# Reading an Antibody Interface on a DUF5655 Domain, One Mutation at a Time

An aspartate sits in an exposed loop of this target, carrying a full negative charge among mostly uncharged neighbours. What should an antibody place opposite it, and opposite the greasy and polar patches around it? The target is a DUF5655 domain-containing protein from Archaea. The structures and the outcomes below are all computed predictions of binding; no assay stands behind any of them.

The target sequence: MGKFGEGVRTSPTDTYLSILKGGKKFAVVQATSNRLDIGIKLKGVPAKGRFEDSGPWKGMVTHRVRISDPKQIDAELFTWLKQAYDKA

The starting antibody, heavy then light variable domain: VH: QVQLQQSGPELVKPGASVKISCKASGYYLIFHWISWVKQRPGEGPEWIGRIQSLFDVKSSTGKFKDKATLTADKSSNTAYIHLSSLTSEDSAVYFCARVTGPIGMDYWGQGTTLTVSS VL: DIQMTQSPASLSASVGEAVTITCRLSENVGDFLAWYQQKQGKSPQLLVYRASNLFEGVPSRFSGSGSGTQFSLKINSLQPEDFGTYYCQHRYYLPTTFGGGTKLEIK

A model of the two together, with the target as the first chain:
């Protein structure tokens, strides 16, 4: 898994992992009991399919992707993450 | 069954380095992060840091930033802590623990005893 | 860092008694506090998360309570397997820290 570019850091909390570019959050990551939830801050893109509304993370991010199988970590996911990174 | 299996005890000389492994089974390492905890005899646990292996993102306390390096190998489902420039203050049991965000450190490795002795 | 004080540091109790262990923190952590049990020579084991939720497989004689800066772990009807050391942990921000522990000895 490659880096998203310069300035990526994590936030100081133990319950989820915030992904920042230059101090600006563009994603969050949290493991639940049996899946990985990835929140993505990408304003202006409609929710569709597995690119869902942010759910419990409204206000921090705009969308959520739920990952229950490693195969769901794919190019489509990285496209959303890259778009969020570029807009941050 | 979620299980974390750590490498065996280490006896090393001051100034040396050591790498402790933590092999996960029963889940995918990339889904959870791993925290590392130090515990000296008679003391409470002390959090060293954590690694999220999917994004290779890490954090640790300032106390450990020059002492401990956290890595992971996704293909072997294994996390590692590398401890350098060892002194007697580094003698402790080191634990890895899986962290589930809403819950906490829900599964722990068995611990690896490190003894730094001249 | 958040300073955490567990009390008592140690206690002895008989099988069948109830005991209460407390954790006091220098800062408000909401409900982001966990309790662990550690038996001698073993790793810690999660008992309670988010102040009051029992982790799976933990007997109902354990209960957690509190919020903010003061939390308690209660063990009703103490059993022989309950001896060991108990730690609280805050998870509010990094670094996450543990209390100094409470050693529970069975008479």
């Amino acid at each position: 898994m490659g880096k998203f570019g310069e300035g990526v850091r994590t936030s100081p909390t133990d319950t989820y992992l915030s992904i920042l570019k230059g101090g600006k959050k563009f994603a969050v990551v949290q493991a639940t009991s049996n899946r990985l939830d990835i929140g993505i801050k990408l304003k202006g893109v409609p929710a569709k399919g597995r690119f869902e509304d942010s759910g419990p993370w409204k206000g921090m991010v705009t969308h959520r992707v739920r990952i229950s199988d490693p195969k769901q970590i794919d190019a489509e996911l990285f496209t959303w993450l890259k778009q969020a990174y570029d807009k941050a | 069954q979620v299980q974390l299996q750590q490498s065996g005890p280490e006896l090393v000389k001051p100034g040396a380095s050591v790498k402790i492994s933590c092999k996960a089974s029963g889940y995918y390492l990339i889904f959870h992060w791993i925290s590392w905890v130090k515990q000296r005899p008679g003391e409470g646990p002390e959090w060293i840091g954590r690694i999220q292996s999917l994004f290779d993102v890490k954090s640790s306390t300032g106390k450990f930033k020059d002492k401990a390096t956290l890595t992971a190998d996704k293909s072997s489902n294994t996390a590692y802590i590398h401890l350098s420039s060892l002194t007697s203050e580094d003698s402790a049991v080191y634990f890895c623990a899986r962290v589930t965000g809403p819950i906490g450190m829900d599964y722990w490795g068995q611990g690896t005893t490190l003894t730094v002795s001249s | 860092d958040i300073q955490m004080t567990q009390s008592p540091a140690s206690l002895s109790a008989s099988v069948g008694e109830a005991v209460t262990i407390t954790c006091r923190l220098s800062e408000n952590v909401g409900d982001f506090l966990a309790w662990y049990q550690q038996k001698q020579g073993k790793s810690p084991q999660l008992l309670v998360y988010r102040a009051s939720n029992l982790f799976e497989g933990v007997p109902s004689r354990f209960s957690g309570s509190g919020s903010g800066t003061q939390f308690s772990l209660k063990i009703n009807s103490l059993q022989p397997e309950d001896f060991g050391t108990y730690y609280c942990q805050h998870r509010y921000y990094l670094p996450t820290t543990f209390g100094g522990g409470t050693k529970l000895e069975i008479k």

The aspartate is Asp14. In the starting design, light Arg91 meets it with a salt bridge and a hydrogen bond to its backbone. Heavy Phe55 lies against target Phe4 and Val29, and heavy Phe31 covers a stretch from Leu36 to Pro70. Antibody residues are numbered sequentially along each chain. Each step below is compared with the parent, the best design so far.

## The Asp14 loop and the Pro70 edge

Q: Light Leu94 rests against target Pro12, Thr13 and Asp14, and its backbone hydrogen-bonds with the backbone of Pro12. What does light Leu94→Asp do?

A: The mutation is predicted to leave binding about unchanged, so the parent stays. Asp94 is only loosely near Pro12. Elsewhere, heavy Trp33 gains a hydrogen bond to the backbone of Thr13, while its contact with Thr15 goes. Leucine's greasy contact is probably not essential here.

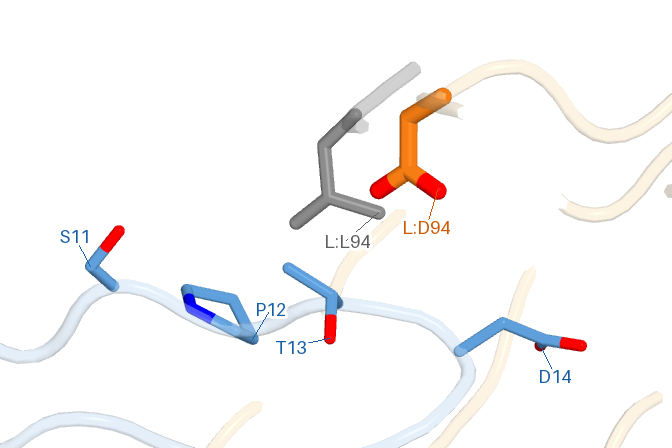
Light Leu94→Asp near target Ser11, Pro12, Thr13 and Asp14, with the old side chain gray, the new one orange and the target's residues blue. These views use one predicted model apiece and draw its polar contacts as dashes; the discussion ignores those that don't recur across predictions.

Q: Heavy Ile30 sits at the edge of the first heavy loop, loosely near target Leu36 and Ile73. What follows from heavy Ile30→Gln, a swap of a greasy side chain for a polar one?

A: Binding is predicted to hold about level, and the parent is kept. Gln30 is just as loosely placed, now near Pro70 and Ile73. With so little contact before or after, the side chain's polarity probably matters little.

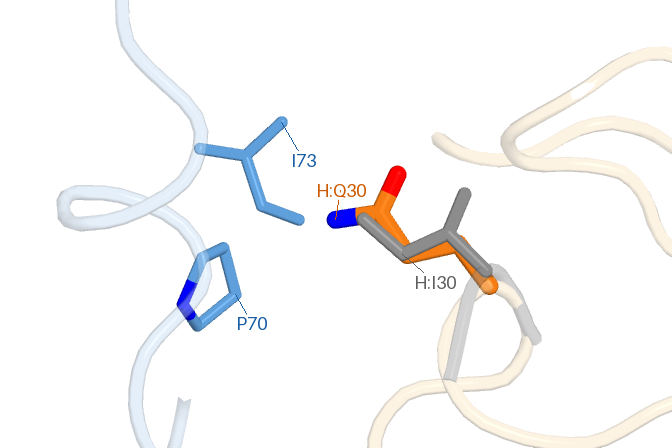
Heavy Ile30→Gln beside target Pro70 and Ile73.

Q: Light Phe32 lies against target Thr15. Light Phe32→Tyr keeps the aromatic ring and adds a hydroxyl. Does that matter?

A: Hardly, it seems: no real change in binding is predicted, and the parent stands. Tyr32 still lies against Thr15. The likely reason is that the ring is retained and the hydroxyl finds no new partner on the target.

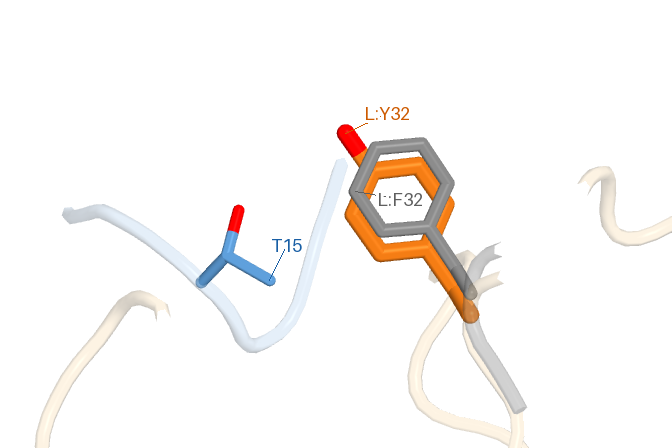
Light Phe32→Tyr beside target Thr15.

## The heavy chain's first two loops

Q: Heavy Leu54, in the second heavy loop, touches target Ile73. What happens with heavy Leu54→Pro?

A: This step is predicted to impair binding, and the parent is unchanged. Pro54 touches Leu36 instead of Ile73. Heavy Trp33 gains contacts with Val29 and Gln30, but heavy His32 comes away from Ala31 and light Thr96 from Asp14. Proline is rigid, so it may unsettle the loop; that is an inference, since contacts are gained as well as lost.

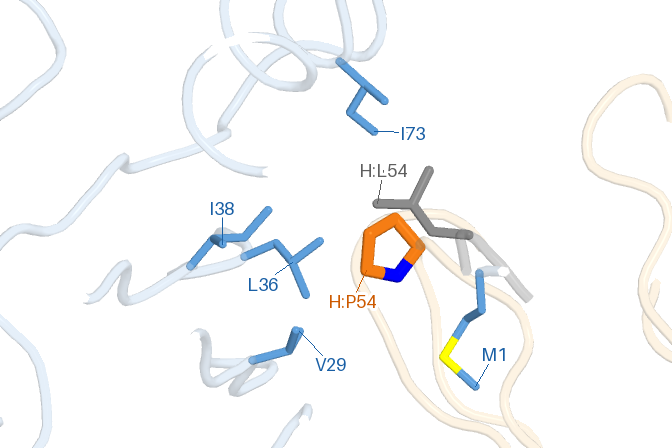
Heavy Leu54→Pro near target Met1, Val29, Leu36, Ile38 and Ile73.

Q: Heavy Phe31 spreads over target Leu36, Ile67, Ser68, Asp69 and Pro70. Heavy Phe31→Leu is smaller and has no ring. How much does that cost?

A: Nothing clear: binding is predicted to stay about the same, and the parent remains. Leu31 still covers Leu36, Ile67 and Ser68 but no longer reaches Asp69 or Pro70. A greasy side chain of moderate size is probably enough for this patch.

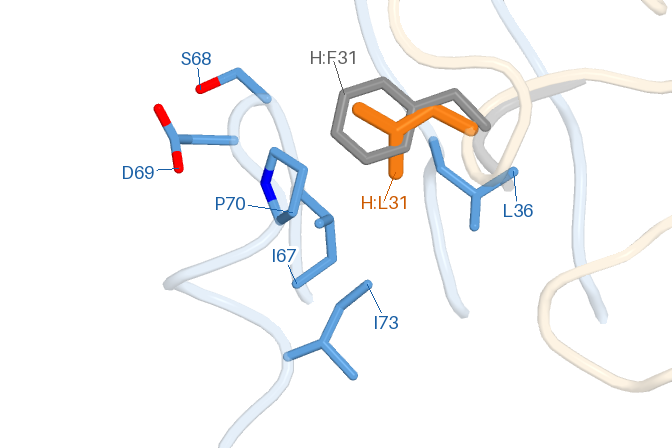
Heavy Phe31→Leu near target Leu36, Ile67, Ser68, Asp69, Pro70 and Ile73.

Q: Three mutations now arrive together: heavy Ile30→Leu, heavy Trp33→His and light Tyr93→Glu. Trp33 lies against target Thr15 and Tyr16, while Ile30 and Tyr93 are only loosely placed. What does the set do?

A: As a set, they are predicted to leave binding much as it was, so none is carried forward. His33 and Glu93 have no steady contact with the target, and Leu30 sits loosely near Pro70 and Ile73. Heavy Phe55 and Val57 both gain contact with Met1, which may offset what is lost at Trp33, though the set cannot be pulled apart.

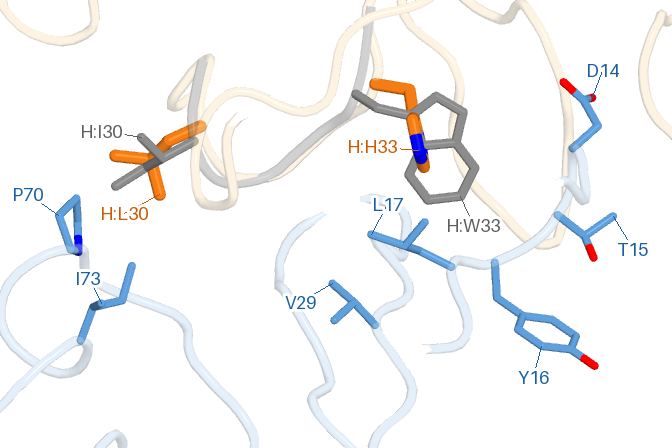
Heavy Trp33→His and heavy Ile30→Leu near target Asp14, Thr15, Tyr16, Leu17, Val29, Pro70 and Ile73.

Q: Another set: heavy Ser59→Arg, light Tyr93→Phe and light Leu94→Ile. Ser59 has no steady target contact, Tyr93 is loosely near Pro12 and Thr13, and Leu94 holds the contacts described earlier. What changes?

A: Very little is predicted to change in binding, and the parent stays. Ile94 keeps the backbone hydrogen bond with Pro12 and its contacts with Pro12 and Asp14. Phe93 sits much as Tyr93 did, and Arg59 hovers near Pro12. Similar size and greasiness at 93 and 94 probably explain the close match.

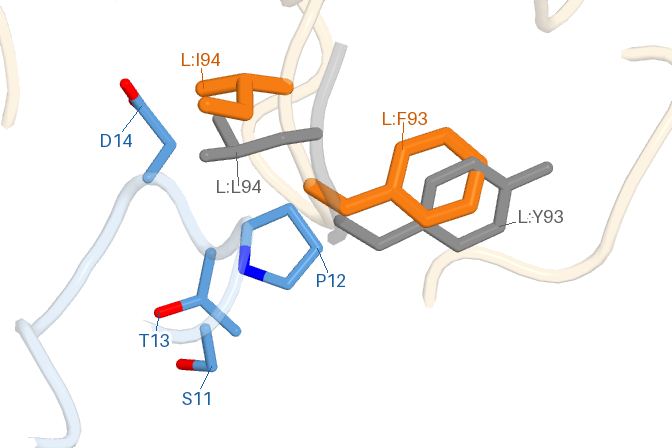
Light Leu94→Ile and light Tyr93→Phe near target Ser11, Pro12, Thr13 and Asp14.

## The centre, from Thr15 to Phe4

Q: Return to heavy Trp33, against target Thr15 and Tyr16. What does heavy Trp33→Pro do on its own, swapping a large aromatic side chain for a small one?

A: It is predicted to improve binding, so Pro33 is carried forward in a new parent. Pro33 itself is only loosely near Ala31. Elsewhere, heavy Arg50 gains a hydrogen bond to the backbone of Asp14, heavy Phe55 reaches Met1, and heavy Phe31 trades Pro70 for Arg35. The contacts at position 33 do not explain the gain; the neighbours' shifts may contribute.

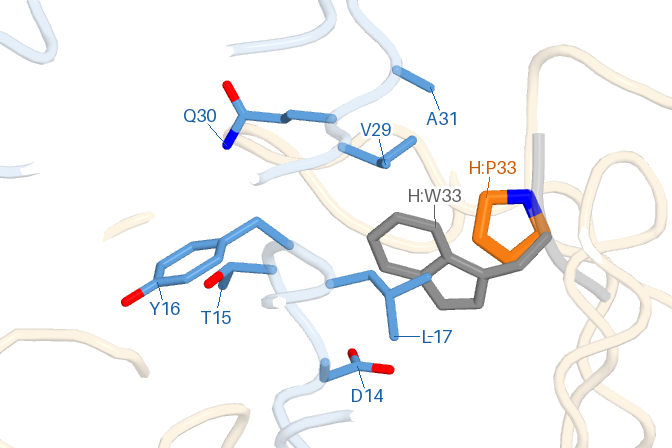
Heavy Trp33→Pro near target Asp14, Thr15, Tyr16, Leu17, Val29, Gln30 and Ala31.

Q: In this parent, heavy Phe55 lies against target Met1, Phe4 and Val29, all greasy. What does heavy Phe55→Asn do?

A: It is predicted to impair binding severely, and the parent is kept. Asn55 is only loosely near Thr10 and Leu17, and the contacts with Met1, Phe4 and Val29 are gone. The likely reason is plain: a small polar side chain cannot replace a large aromatic one on a greasy surface.

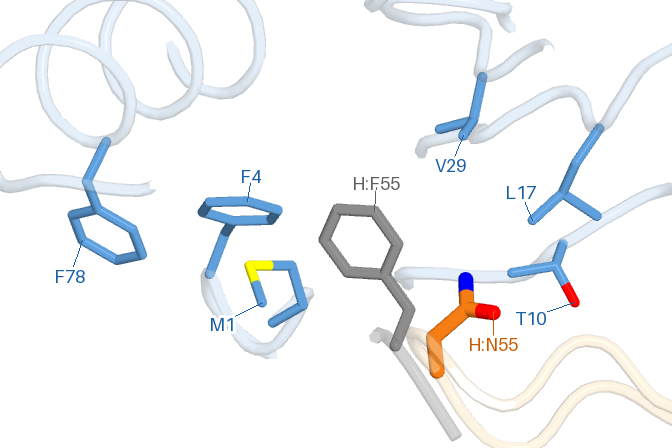
Heavy Phe55→Asn near target Met1, Phe4, Thr10, Leu17, Val29 and Phe78.

Q: Light Leu94 still rests against target Pro12, Thr13 and Asp14. What of light Leu94→Ser, which is small and polar?

A: Binding is predicted to be about the same, and the parent does not move. Ser94 gives up the side-chain contacts, but its backbone hydrogen-bonds with the backbone of Pro12. As with the earlier mutations here, the side chain itself appears to carry little weight.

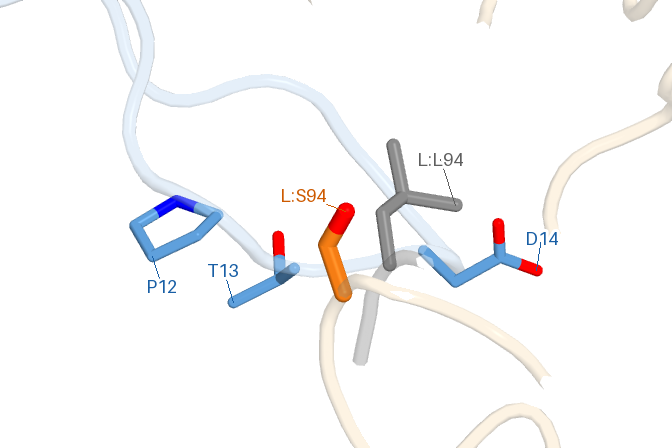
Light Leu94→Ser near target Pro12, Thr13 and Asp14.

## The third loops of both chains

Q: Heavy Val99 is loosely near target Asp14 and Ala31, Thr100 touches Thr32, and Pro102 touches Gln30. What do heavy Val99→Glu, Thr100→Ser and Pro102→Asp do together?

A: Together they are predicted to impair binding badly, and the parent stays. Glu99 brings a negative charge close to Asp14, Ser100 is only loosely placed, and Asp102 moves to Thr15. Light Arg91 also loses its hydrogen bond to the backbone of Asp14. Repulsion between like charges may be part of the cause, but the three mutations are not separated.

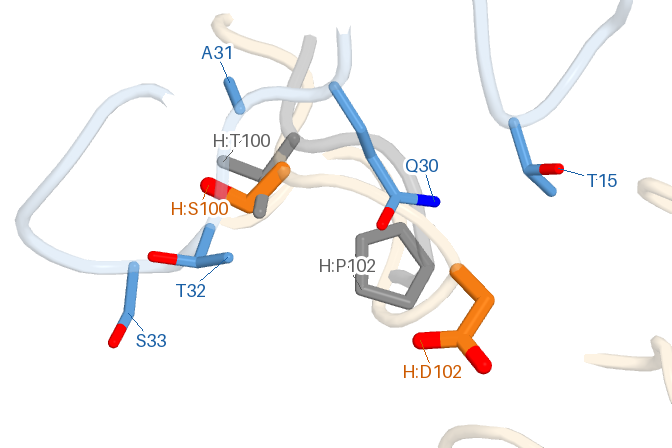
Heavy Thr100→Ser and heavy Pro102→Asp near target Thr15, Gln30, Ala31, Thr32 and Ser33.

Q: Next come heavy Pro102→Met, light Gly30→Tyr and light Leu94→Asp. Pro102 touches target Gln30, Gly30 has no steady contact, and Leu94 rests against Pro12, Thr13 and Asp14. What does this set do?

A: Binding is predicted to improve, and all three mutations join Pro33 in the new parent. Met102 lies against Thr15, Tyr30 touches nothing steadily, and Asp94 is loosely near its old neighbours. Heavy Val57 gains Pro12 and heavy Val99 gains Asp14. Light Leu94→Asp alone made no clear difference in the starting design, so Met102 or Tyr30 may matter more, but no step isolates them.

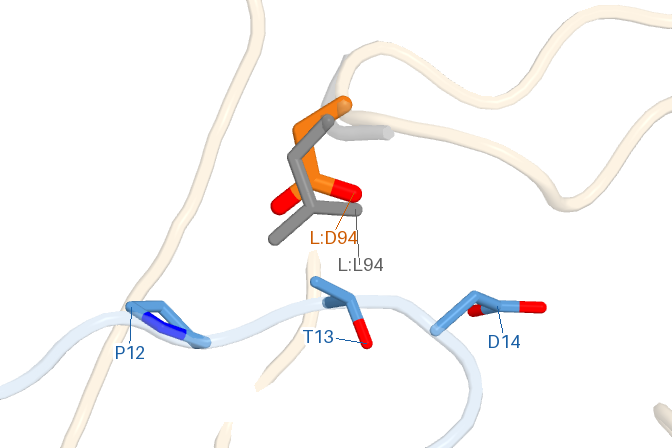
Light Leu94→Asp near target Pro12, Thr13 and Asp14.

Q: Light Thr96 lies against target Asp14. Light Thr96→Arg puts a positive charge beside a negative one. Is that a good match?

A: The prediction says otherwise: binding is strongly impaired, and the parent stays. Arg96 hydrogen-bonds to the backbone of Pro12 instead of pairing with Asp14. Heavy Arg50 loses its hydrogen bond to the backbone of Thr13, and heavy Val57 loses Pro12. Arginine is much larger than threonine, so crowding is a likely cause.

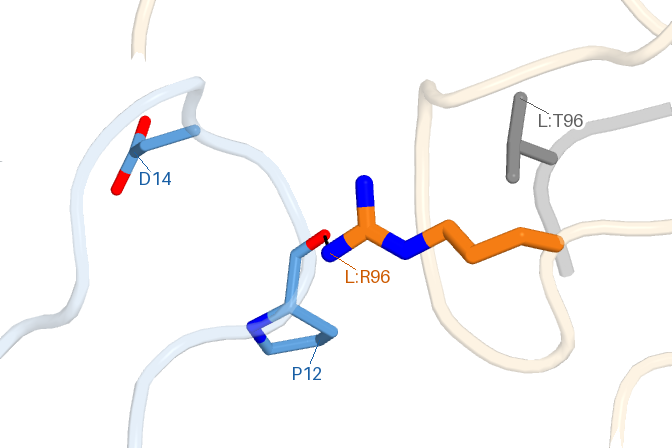
Light Thr96→Arg near target Pro12 and Asp14.

## From the heavy-chain edge back to Asp14

Q: Heavy Ile30 now touches target Pro70. His32 touches Ala31 and hydrogen-bonds to the backbone of Thr32, while Ser59 is loosely near Pro12. What do heavy Ile30→Trp, His32→Ile and Ser59→Trp do together?

A: They are predicted to impair binding greatly, and the parent is kept. The model gives no trustworthy placement for the new side chains, so their contacts cannot be read. Isoleucine's side chain cannot make the hydrogen bond that His32 made, which may contribute, but the blame cannot be divided.

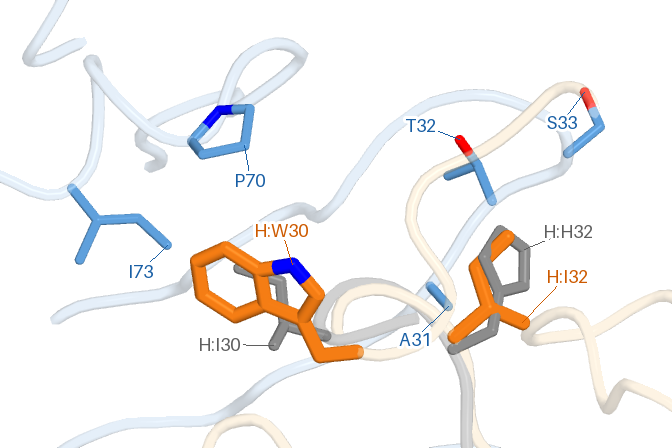
Heavy His32→Ile and heavy Ile30→Trp near target Ala31, Thr32, Ser33, Pro70 and Ile73.

Q: Heavy Phe31 covers target Arg35 through Leu36, Ile67, Ser68 and Asp69; heavy Ser59 is loosely near Pro12; light Phe32 lies against Thr15. What do heavy Phe31→Leu, heavy Ser59→Tyr and light Phe32→Gly do together?

A: A large loss of binding is predicted, and the parent stays. Leu31 keeps Leu36, Ile67 and Ser68, whereas Tyr59 and Gly32 have no steady target contact. Since Phe31→Leu alone was tolerated in the starting design, the missing ring at light 32 is a plausible contributor, though unproven here.

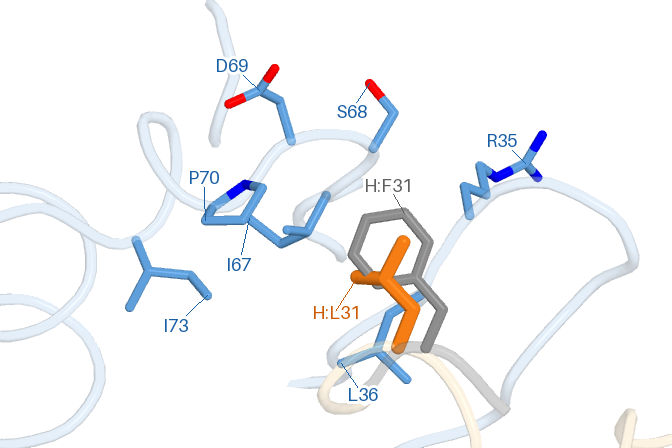
Heavy Phe31→Leu near target Arg35, Leu36, Ile67, Ser68, Asp69, Pro70 and Ile73.

Q: Light Tyr92 has no steady contact with the target. What does light Tyr92→Glu do, adding a negative charge to the third light loop?

A: It is predicted to improve binding, and Glu92 is carried into the new parent. Glu92 is only loosely near Thr13. Light Gln89 gains a hydrogen bond to Asp14, while heavy Ile30 leaves Pro70 and heavy Met102 leaves Thr15. These contacts do not clearly explain the gain.

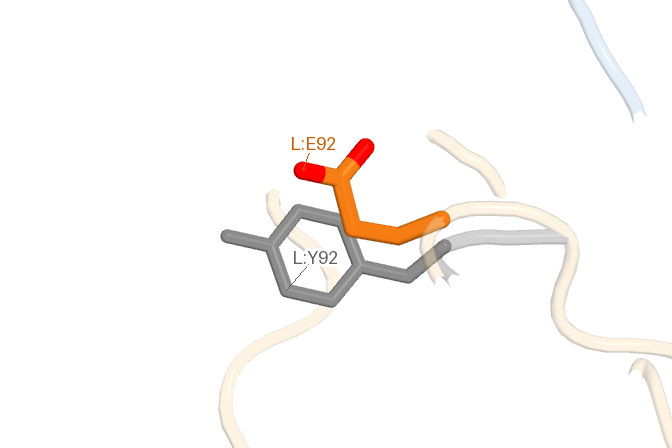
Light Tyr92→Glu, with no target residue close enough to be drawn.

Q: Light Arg91 has held target Asp14 since the start, with a salt bridge and a hydrogen bond to its backbone, and it also touches Thr15. What does light Arg91→Leu do?

A: Binding is predicted to be severely impaired, so the parent stands. Leu91 still touches Asp14 but offers neither charge nor hydrogen bond. Light Gln89 loses its hydrogen bond to Asp14, and heavy Arg98 loses one to the backbone of Ser33. Leaving Asp14's charge without this partner is the likely cause.

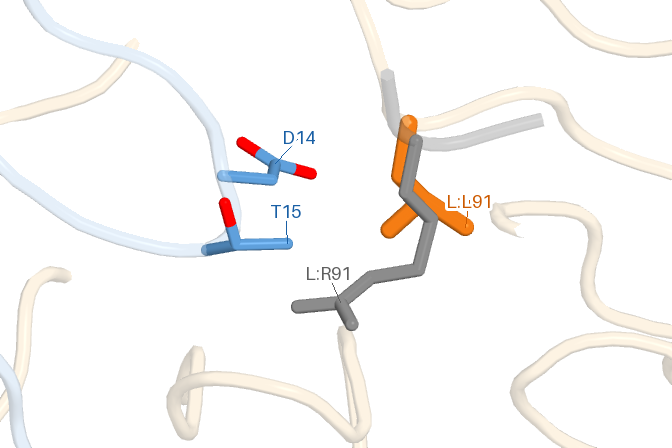
Light Arg91→Leu near target Asp14 and Thr15.

## The whole interface

The last parent is the overall best, and it is predicted to bind far better than the starting design. It carries heavy Trp33→Pro and Pro102→Met, with light Gly30→Tyr, Tyr92→Glu and Leu94→Asp. In its modelled interface, heavy Arg50 joins light Arg91 in a salt bridge with Asp14.

The final design: VH: QVQLQQSGPELVKPGASVKISCKASGYYLIFHPISWVKQRPGEGPEWIGRIQSLFDVKSSTGKFKDKATLTADKSSNTAYIHLSSLTSEDSAVYFCARVTGMIGMDYWGQGTTLTVSS VL: DIQMTQSPASLSASVGEAVTITCRLSENVYDFLAWYQQKQGKSPQLLVYRASNLFEGVPSRFSGSGSGTQFSLKINSLQPEDFGTYYCQHREYDPTTFGGGTKLEIK

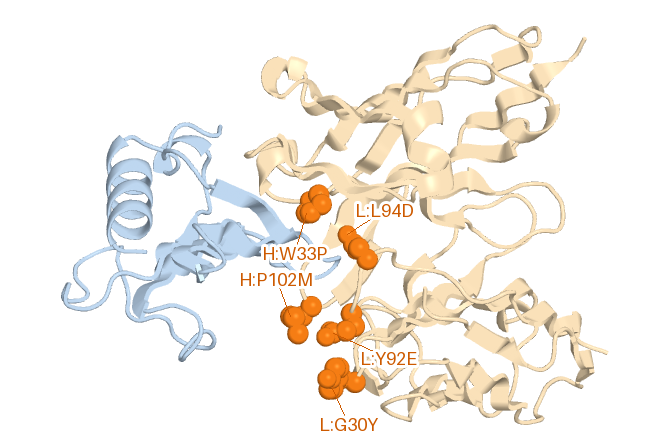
The whole final complex, target pale blue and binder pale orange, with the side chains that differ from the start as orange spheres.

## What this target wants from a binder

The predictions favor a positive charge at light 91 to meet Asp14. They do not favor arginine at every nearby position: light 96 does better with small threonine. Added acid needs care too. Glu99 appears in a heavily impaired set, yet light Asp94 and Glu92 are accepted.

Heavy 55 wants a large greasy side chain for Met1 and Val29, not asparagine. Heavy 54 favors leucine over proline. Heavy 31 accepts phenylalanine or, tested alone, leucine. Light 32 accepts either phenylalanine or tyrosine, and losing the ring there is suspect.

Heavy 33 does not need tryptophan, and proline is favored. Heavy 102 may suit methionine, though its benefit is tied to its companions. Keeping histidine at heavy 32 is prudent, since its replacement was tried only within an impaired set. Light 94 is forgiving, and heavy 30 tolerates glutamine, so such positions offer room for change.